The target is a phage protein, with this sequence: MIFEQELKDKGFEIKDNQLYYEFSDFELLRARVSEWDCADGTKALKVSDLRLMNPMEEGMAHMMISYSLYFRDINKFYELLTLLGYKIR

The starting antibody Fv, numbered sequentially along each chain, is: VH: QVQLQQSGPELVRPGVSVKISCKGSGYNFTGYDHHWVKQSHAKSLEWIGVFVTNQDLTNYNQKFKGRATMTVDKSSSTAYMELARLTSEDSAIYYCARLYADRLRGYYDFYWGQGTSVTVSS VL: DIVLTQSPASLAVSLGQRATISCRASESLSDEDYSYLNWFQQKPGQPPKLLISAASNRESGVPARFIGSGSGTDFSLNIHPVEEDDTAMYFCQQDNRYPLTFGGGTKLEIK

Predicted structure:
Amino acid sequence: MIFEQELKDKGFEIKDNQLYYEFSDFELLRARVSEWDCADGTKALKVSDLRLMNPMEEGMAHMMISYSLYFRDINKFYELLTLLGYKIR
Amino acid sequence: QVQLQQSGPELVRPGVSVKISCKGSGYNFTGYDHHWVKQSHAKSLEWIGVFVTNQDLTNYNQKFKGRATMTVDKSSSTAYMELARLTSEDSAIYYCARLYADRLRGYYDFYWGQGTSVTVSS
Amino acid sequence: DIVLTQSPASLAVSLGQRATISCRASESLSDEDYSYLNWFQQKPGQPPKLLISAASNRESGVPARFIGSGSGTDFSLNIHPVEEDDTAMYFCQQDNRYPLTFGGGTKLEIK
């Protein structure tokens, strides 16, 4: 998975096609991720179904972004989260 | 009205390539991803891959990677799929499809072309 | 790759009765919020048409007699009452992970 180590270094967890970031015991950021080929032979990270949830309560998740976003530069993903009001290290 | 018009039937010999076209109309072509699906005469469906039109990104089923090449001509609103080194197992109907999914709104949009029959005769 | 196993392979049902088609996945297709399983109908000589998305959401124009259900690895499509127009192939399809995969199909015939 492209950017896997960079994401882990920032405190994300990747399991299968899922991305997790724990802000607290009650606030978890979650998304679906996959690796994609660019026409020039480079790679991009697809992020979709970006959600915020409370892992201690069933049914508390809400979809923040349901569209697919593609990142060739992982820092743009961190900038998006910052714009949404979330602090990543 | 959304329409995906595919090129006509192909009868080819083993070992050659075929290139199928899929012209989209009635929608913003570059705003949608274009998928390719194989349906064998046993009725089974196999996903070949997708071209993300506005990003020039691809994802191929590994089974077809290296043999299938998906391209797009944005100026003519046409997607293409070329399949190389054909064998009799490649005889099938090939579909293009436009896919969009919005899970927040519970909206899915799958439009399929009419299919292109490819027959590989030995 | 995620394998989808459909059963039965073919099914003959009298008008007005219930048809039940099963789809089993080799791994979970569900998270806490969504099931990434779709159902397609393919009438003879036509391309597939989406009936059900997210396991249970009927697409616009699909009659209420088509009911999708299930989660995790086990999903079903129920058609009740079965009508003459329902003669078709039915496929489940997952969009949980690439490559996208389809079930082997179920042929429904009205006797």

Nothing here is measured in a lab, so every structure and every effect of a mutation is a computed prediction.

The first candidate changes VH Arg105 to Trp, in CDR-H3, and is predicted to be neutral. The arginine has no stable contact with the target, and the tryptophan only grazes the target's Ser66. Elsewhere, VH Thr58 and VH Asn59 gain hydrogen bonds to the target's backbone, while VH Arg103 loses its salt bridge to the target's Asp49. A large ring probably offers little at a position with so little to touch. The starting design remains the best design so far.

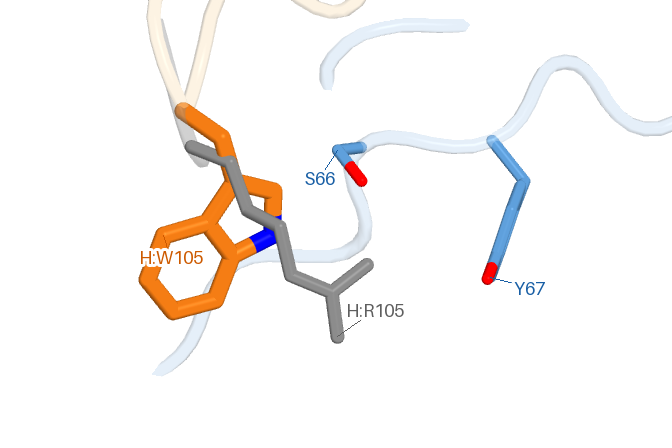
VH Arg105 to Trp near the target's Ser66 and Tyr67, with the old side chain gray, the new one orange and target residues blue. Each close-up shows one of several predicted models, with close polar atoms joined by dashes; the text follows the consensus of the predictions, so the two can differ.

Changing VH Arg103 to Ile, in the same loop, ranks far lower. The arginine pairs with the target's Asp49, whereas the isoleucine variant cannot be placed on the target with confidence. A branched hydrocarbon is a poor partner for a carboxylate, but the previous candidate loses that salt bridge at no cost. Arginine's length, polarity or influence on the loop may therefore matter as well, and it stays.

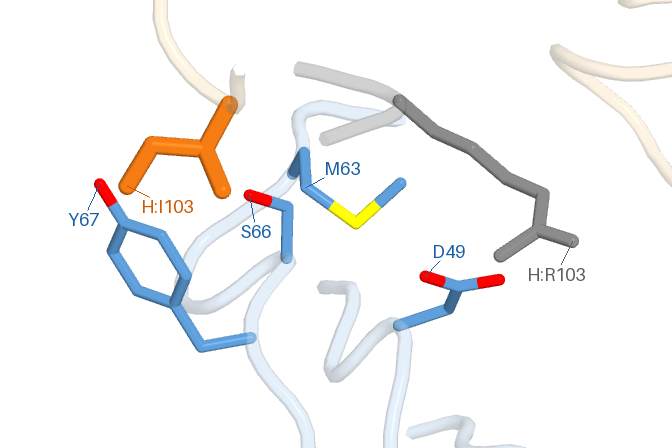
VH Arg103 to Ile, overlaid on the earlier design's pose, with the target's Asp49, Met63, Ser66 and Tyr67.

In CDR-L1, VL Tyr34 to Pro is predicted to be deleterious. The tyrosine lies against the target's Arg51 and Met63, and with proline the modelled arrangement becomes uncertain. Proline both removes the aromatic face and constrains the backbone, so either lost packing or a distorted loop could be responsible. The tyrosine is retained.

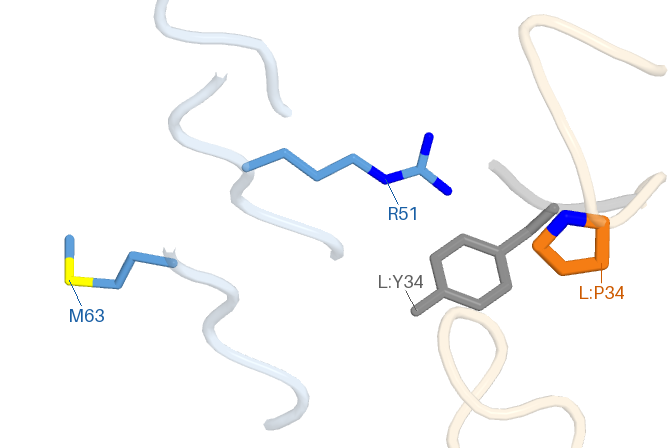
VL Tyr34 to Pro beside the target's Arg51 and Met63.

VH Arg105 to Met scores level with the starting design. Neither side chain holds a lasting contact with the target. As with tryptophan, removing the charge makes no difference, which suggests that this position contributes little to the interface. The mutation is not carried forward.

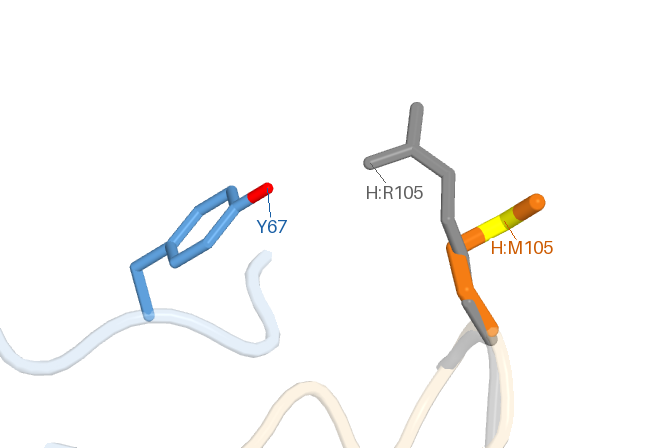
VH Arg105 to Met, shown with the target's Tyr67.

The next candidate, VH Thr58 to Phe in CDR-H2, scores far above the starting design. Threonine makes a backbone-to-backbone hydrogen bond with the target's Asp37. Phenylalanine keeps that bond and also lays its side chain across the target's Asp37, Cys38 and Ala39, where a strand runs into a loop. The likely benefit is new buried surface around an existing backbone anchor.

Other contacts shift too. VH Leu57 now reaches the target's Trp36, and VH Leu104 trades the target's Met63 for Asp49 and Arg51. VH Lys65 no longer sits close to the target's like-charged Lys43, and VH Arg103 loses its salt bridge. This becomes the best design so far.

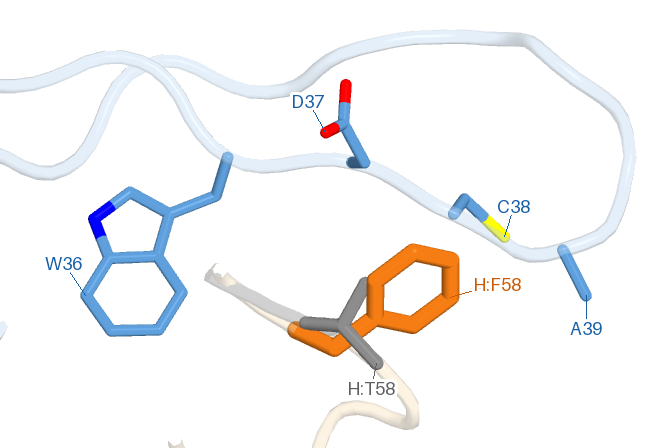
VH Thr58 to Phe with the target's Trp36, Asp37, Cys38 and Ala39.

On that background, VH Gln55 to Glu, also in CDR-H2, is predicted to be beneficial. Glutamine rests against the target's Tyr70 and has a backbone hydrogen bond with the target's Arg72. Glutamate preserves both and adds a salt bridge to that arginine, while VH Arg103 regains its pairing with the target's Asp49. The two side chains are almost the same shape, so the gain plausibly comes from supplying a complementary charge without disturbing the fit. VH Glu55 joins VH Phe58 in the best design so far.

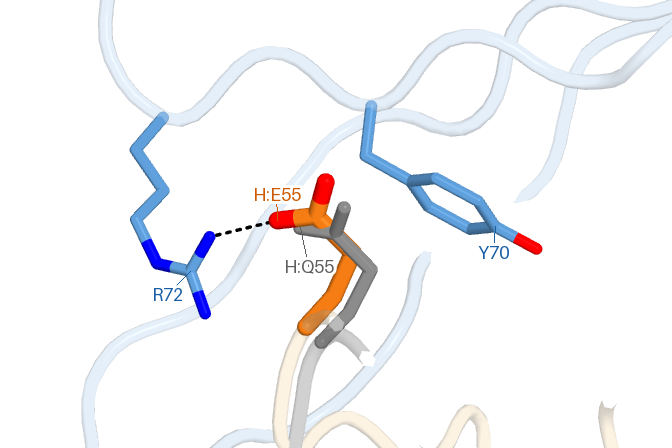
VH Gln55 to Glu alongside the target's Tyr70 and Arg72.

Reversing a charge in CDR-L1, VL Glu32 to Arg, leaves the ranking essentially unchanged. The glutamate forms a salt bridge with the target's Arg30. The arginine instead contacts the target's Met53 and hydrogen bonds to the backbone at the target's Asn54, Glu57 and Gly59. A long, flexible side chain can find other partners, and these may make up for the lost ion pair. The glutamate stays.

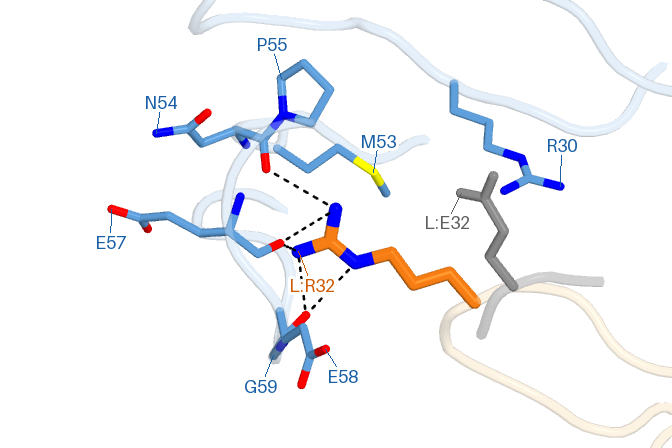
VL Glu32 to Arg among the target's Arg30, Met53, Asn54, Glu57 and Gly59.

Back in CDR-H3, VH Leu104 to Phe is predicted to be neutral. Leucine touches the target's Asp49, Arg51, Met64 and Ser66, and phenylalanine keeps only Met64. The neighbouring VH Arg103 also stops packing against the target's Asp49. That these losses cost nothing suggests the site does not depend on a precise fit to leucine. The mutation is set aside.

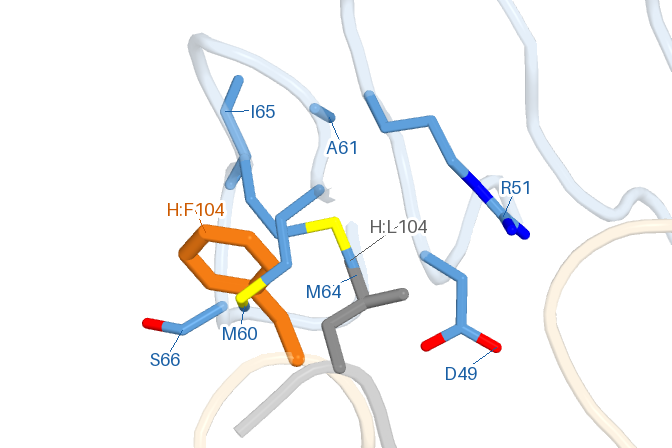
VH Leu104 to Phe with nearby target residues, including Asp49, Arg51, Met64 and Ser66.

VH Arg105 to Lys ranks neither higher nor lower. In the best design so far, the arginine just brushes the target's Ser66, and lysine finds no consistent partner. Some contacts rearrange around the target's Asp49 and Met63, without net effect. Aromatic, nonpolar and basic replacements all behave alike here, as expected of a peripheral position, and arginine remains.

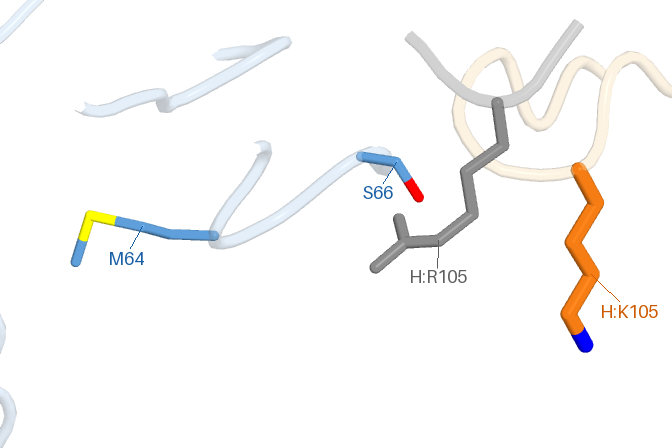
VH Arg105 to Lys near the target's Met64 and Ser66.

In CDR-L3, VL Tyr98 to Trp scores on a par with the best design so far. Tyrosine sits against the target's Ser34 and Trp36 and hydrogen bonds to the target's Lys46. Tryptophan retains only the Trp36 contact. The hydrogen bond thus appears dispensable, at least when a larger ring takes over the aromatic packing. Tyrosine is kept.

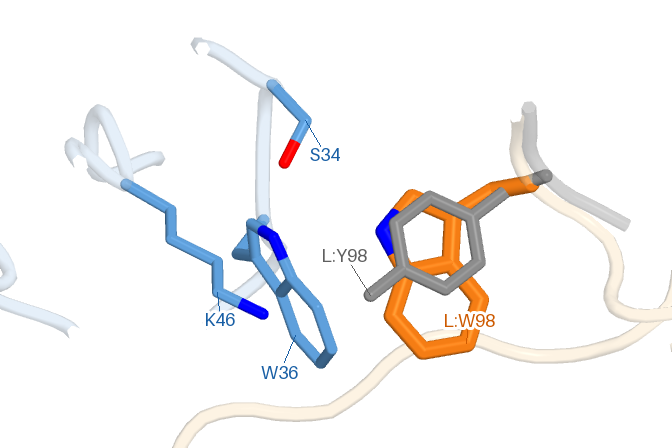
VL Tyr98 to Trp beside the target's Ser34, Trp36 and Lys46.

Two positions earlier, VL Asn96 to Leu ranks lower. Asparagine makes backbone hydrogen bonds with the target's Asn17 and Arg32, and a further hydrogen bond to Arg32 through its side chain. Leucine keeps only the backbone bond with Arg32. It is similar in size but has no amide, so it probably suits this polar pocket less well. New hydrogen bonds from VL Tyr36 to the target's Asp49 and Arg51 do not rescue the candidate, and it is dropped.

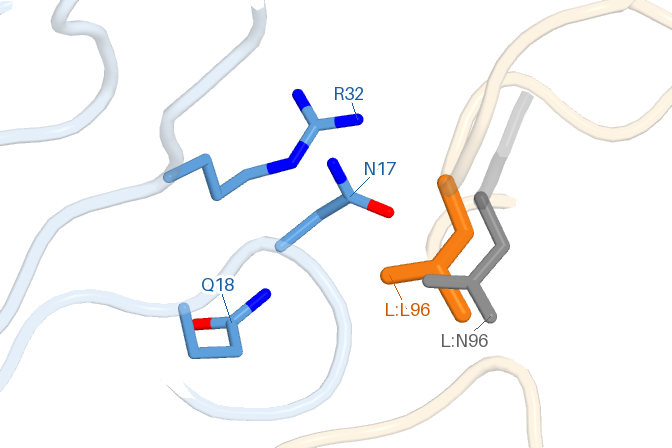
VL Asn96 to Leu with the target's Asn17, Gln18 and Arg32.

VH Val50 to Ala, at the start of CDR-H2, scores above the best design so far. Both residues contact the target's Trp36, and no other contact changes, so the contacts alone do not explain the gain. One possibility is that valine slightly crowds the tryptophan, while a single methyl group lets it settle. VH Ala50 is carried forward with VH Glu55 and VH Phe58.

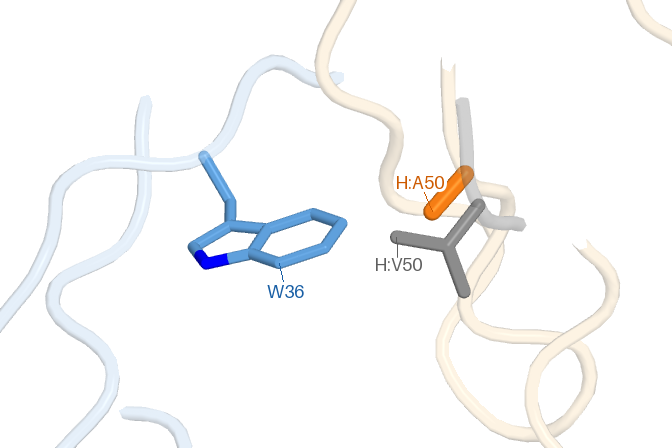
VH Val50 to Ala against the target's Trp36.

VH Ala101 to Pro is predicted to have no appreciable effect. The alanine, in CDR-H3, makes only glancing contact with the target's Ser66, and proline has no persistent contact. Unlike the proline at VL position 34, this one displaces almost nothing from the interface, and the loop seems to accommodate it. Alanine stays.

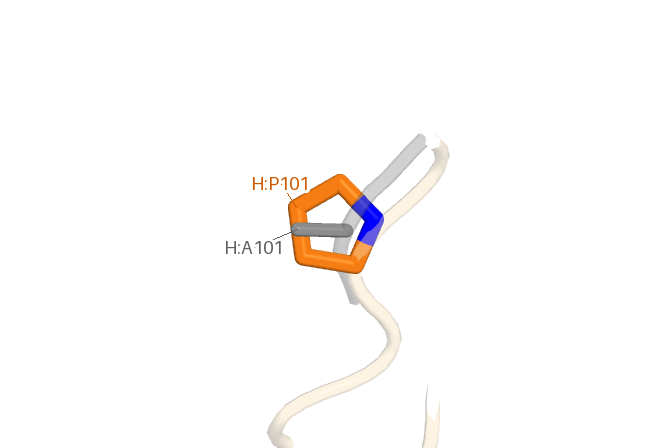
VH Ala101 to Pro, with no target residue close enough to be drawn.

With VH Leu104 to Asn, the candidate again ranks alongside the best design so far. Asparagine preserves leucine's contacts with the target's Asp49, Arg51 and Met64 and adds a hydrogen bond to the backbone of the target's Leu50. VH Tyr100 and VH Arg103 gain hydrogen bonds too, while VL Asp31 loses its salt bridge to the target's Arg51. Together with the phenylalanine result, this suggests that the mixed polar and nonpolar patch accepts varied chemistry. Leucine is retained.

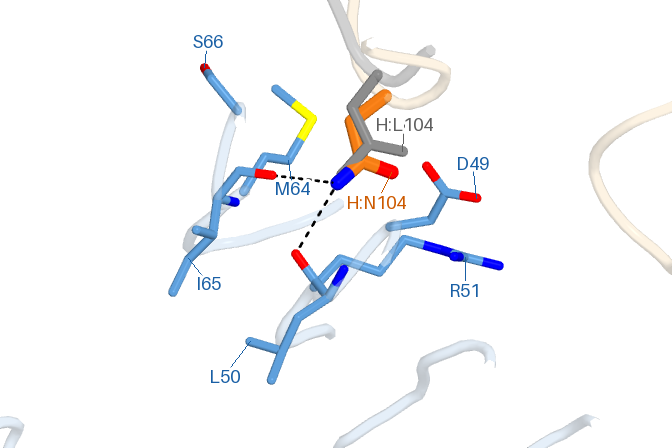
VH Leu104 to Asn with the target's Asp49, Leu50, Arg51 and Met64.

The mutation VL Arg97 to Leu, in CDR-L3, is predicted to be neutral. Arginine scarcely reaches the target's Asn17, while leucine makes fuller contact with it. A nonpolar side chain against a polar loop residue probably gains little, so an added contact need not mean a better design. The mutation is not adopted.

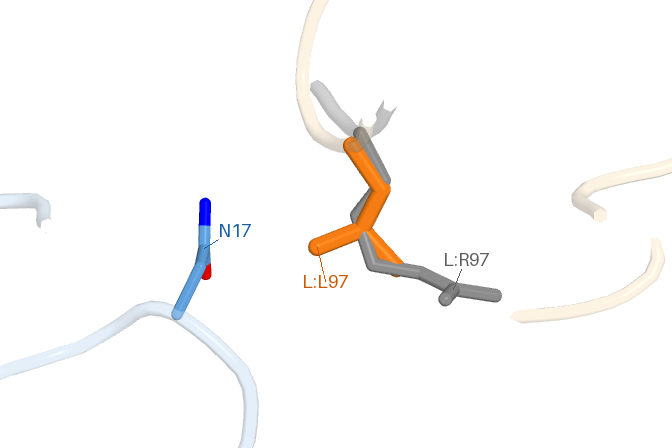
VL Arg97 to Leu next to the target's Asn17.

Changing VH Leu57 to Gly, in CDR-H2, is predicted to be strongly deleterious. Leucine nestles among the target's Trp36, Cys38, Ala44, Tyr70 and Arg72, and without it no reliable placement on the target emerges. Glycine would leave this largely hydrophobic hollow empty and also make the loop more flexible. Leucine looks like a central anchor, and it stays.

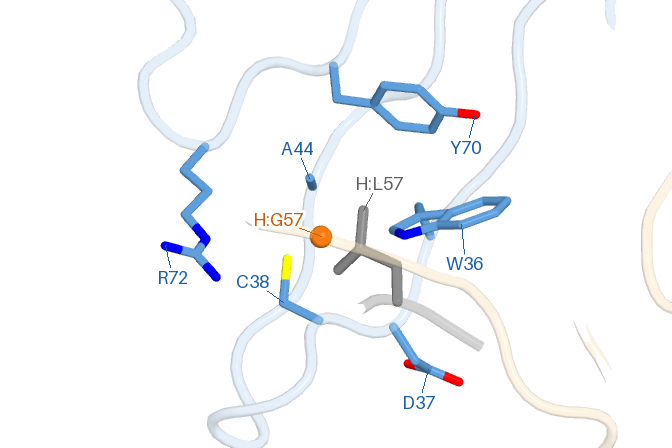
VH Leu57 to Gly amid the target's Trp36, Cys38, Ala44, Tyr70 and Arg72.

VH Ala50 to Leu scores far below the best design so far. Leucine still contacts the target's Trp36, as alanine does, so the identity of the partner does not account for the drop. Size offers a likely reading: alanine ranks above valine and far above leucine, as though there is room for only a small side chain beside the tryptophan. Alanine is kept.

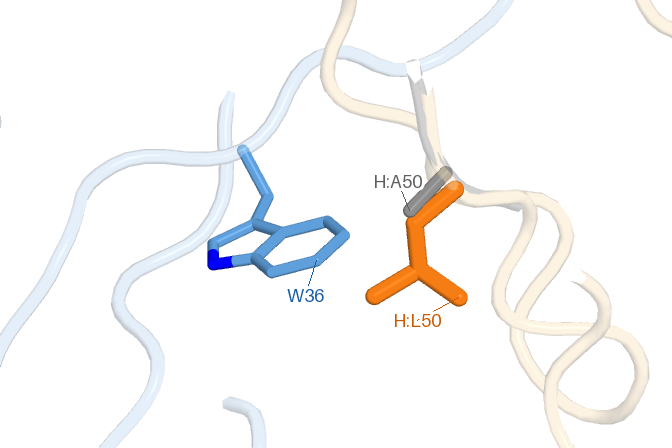
VH Ala50 to Leu facing the target's Trp36.

The best design overall carries VH Val50 to Ala, VH Gln55 to Glu and VH Thr58 to Phe, all in CDR-H2. It ranks far higher than the start and has a confidently predicted interface. Its sequence is: VH: QVQLQQSGPELVRPGVSVKISCKGSGYNFTGYDHHWVKQSHAKSLEWIGAFVTNEDLFNYNQKFKGRATMTVDKSSSTAYMELARLTSEDSAIYYCARLYADRLRGYYDFYWGQGTSVTVSS VL: DIVLTQSPASLAVSLGQRATISCRASESLSDEDYSYLNWFQQKPGQPPKLLISAASNRESGVPARFIGSGSGTDFSLNIHPVEEDDTAMYFCQQDNRYPLTFGGGTKLEIK

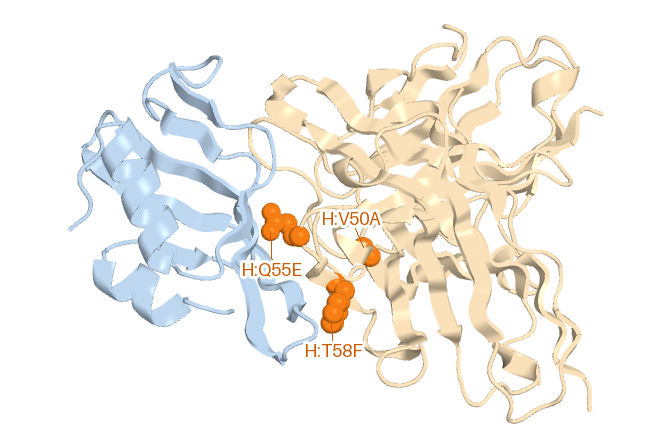
The whole final complex, with the target pale blue, the binder pale orange and the side chains that differ from the start as orange spheres.

The predictions favor a binder whose CDR-H2 fits closely around the target's Trp36 and its neighbours. They favor a small side chain at VH 50, a leucine filling the hollow at VH 57, and an aromatic ring at VH 58 that covers the target's Asp37 to Ala39 while keeping the backbone hydrogen bond. An acid at VH 55 complements the target's Arg72.

Beyond that loop, the predictions favor keeping VH Arg103 near the target's Asp49, VL Tyr34 in CDR-L1 and the polar VL Asn96 by the target's Asn17 and Arg32. Acidic CDR-L1 residues face the target's Arg30 and Arg51, although the one tested, VL Glu32, is replaceable. VH 101, 104 and 105 and VL 97 and 98 tolerate the substitutions tried but gain nothing from them. The changes to avoid are bulk at VH 50, stripping the side chain from VH 57, proline at VL 34, and aliphatic replacements for VH Arg103 or VL Asn96.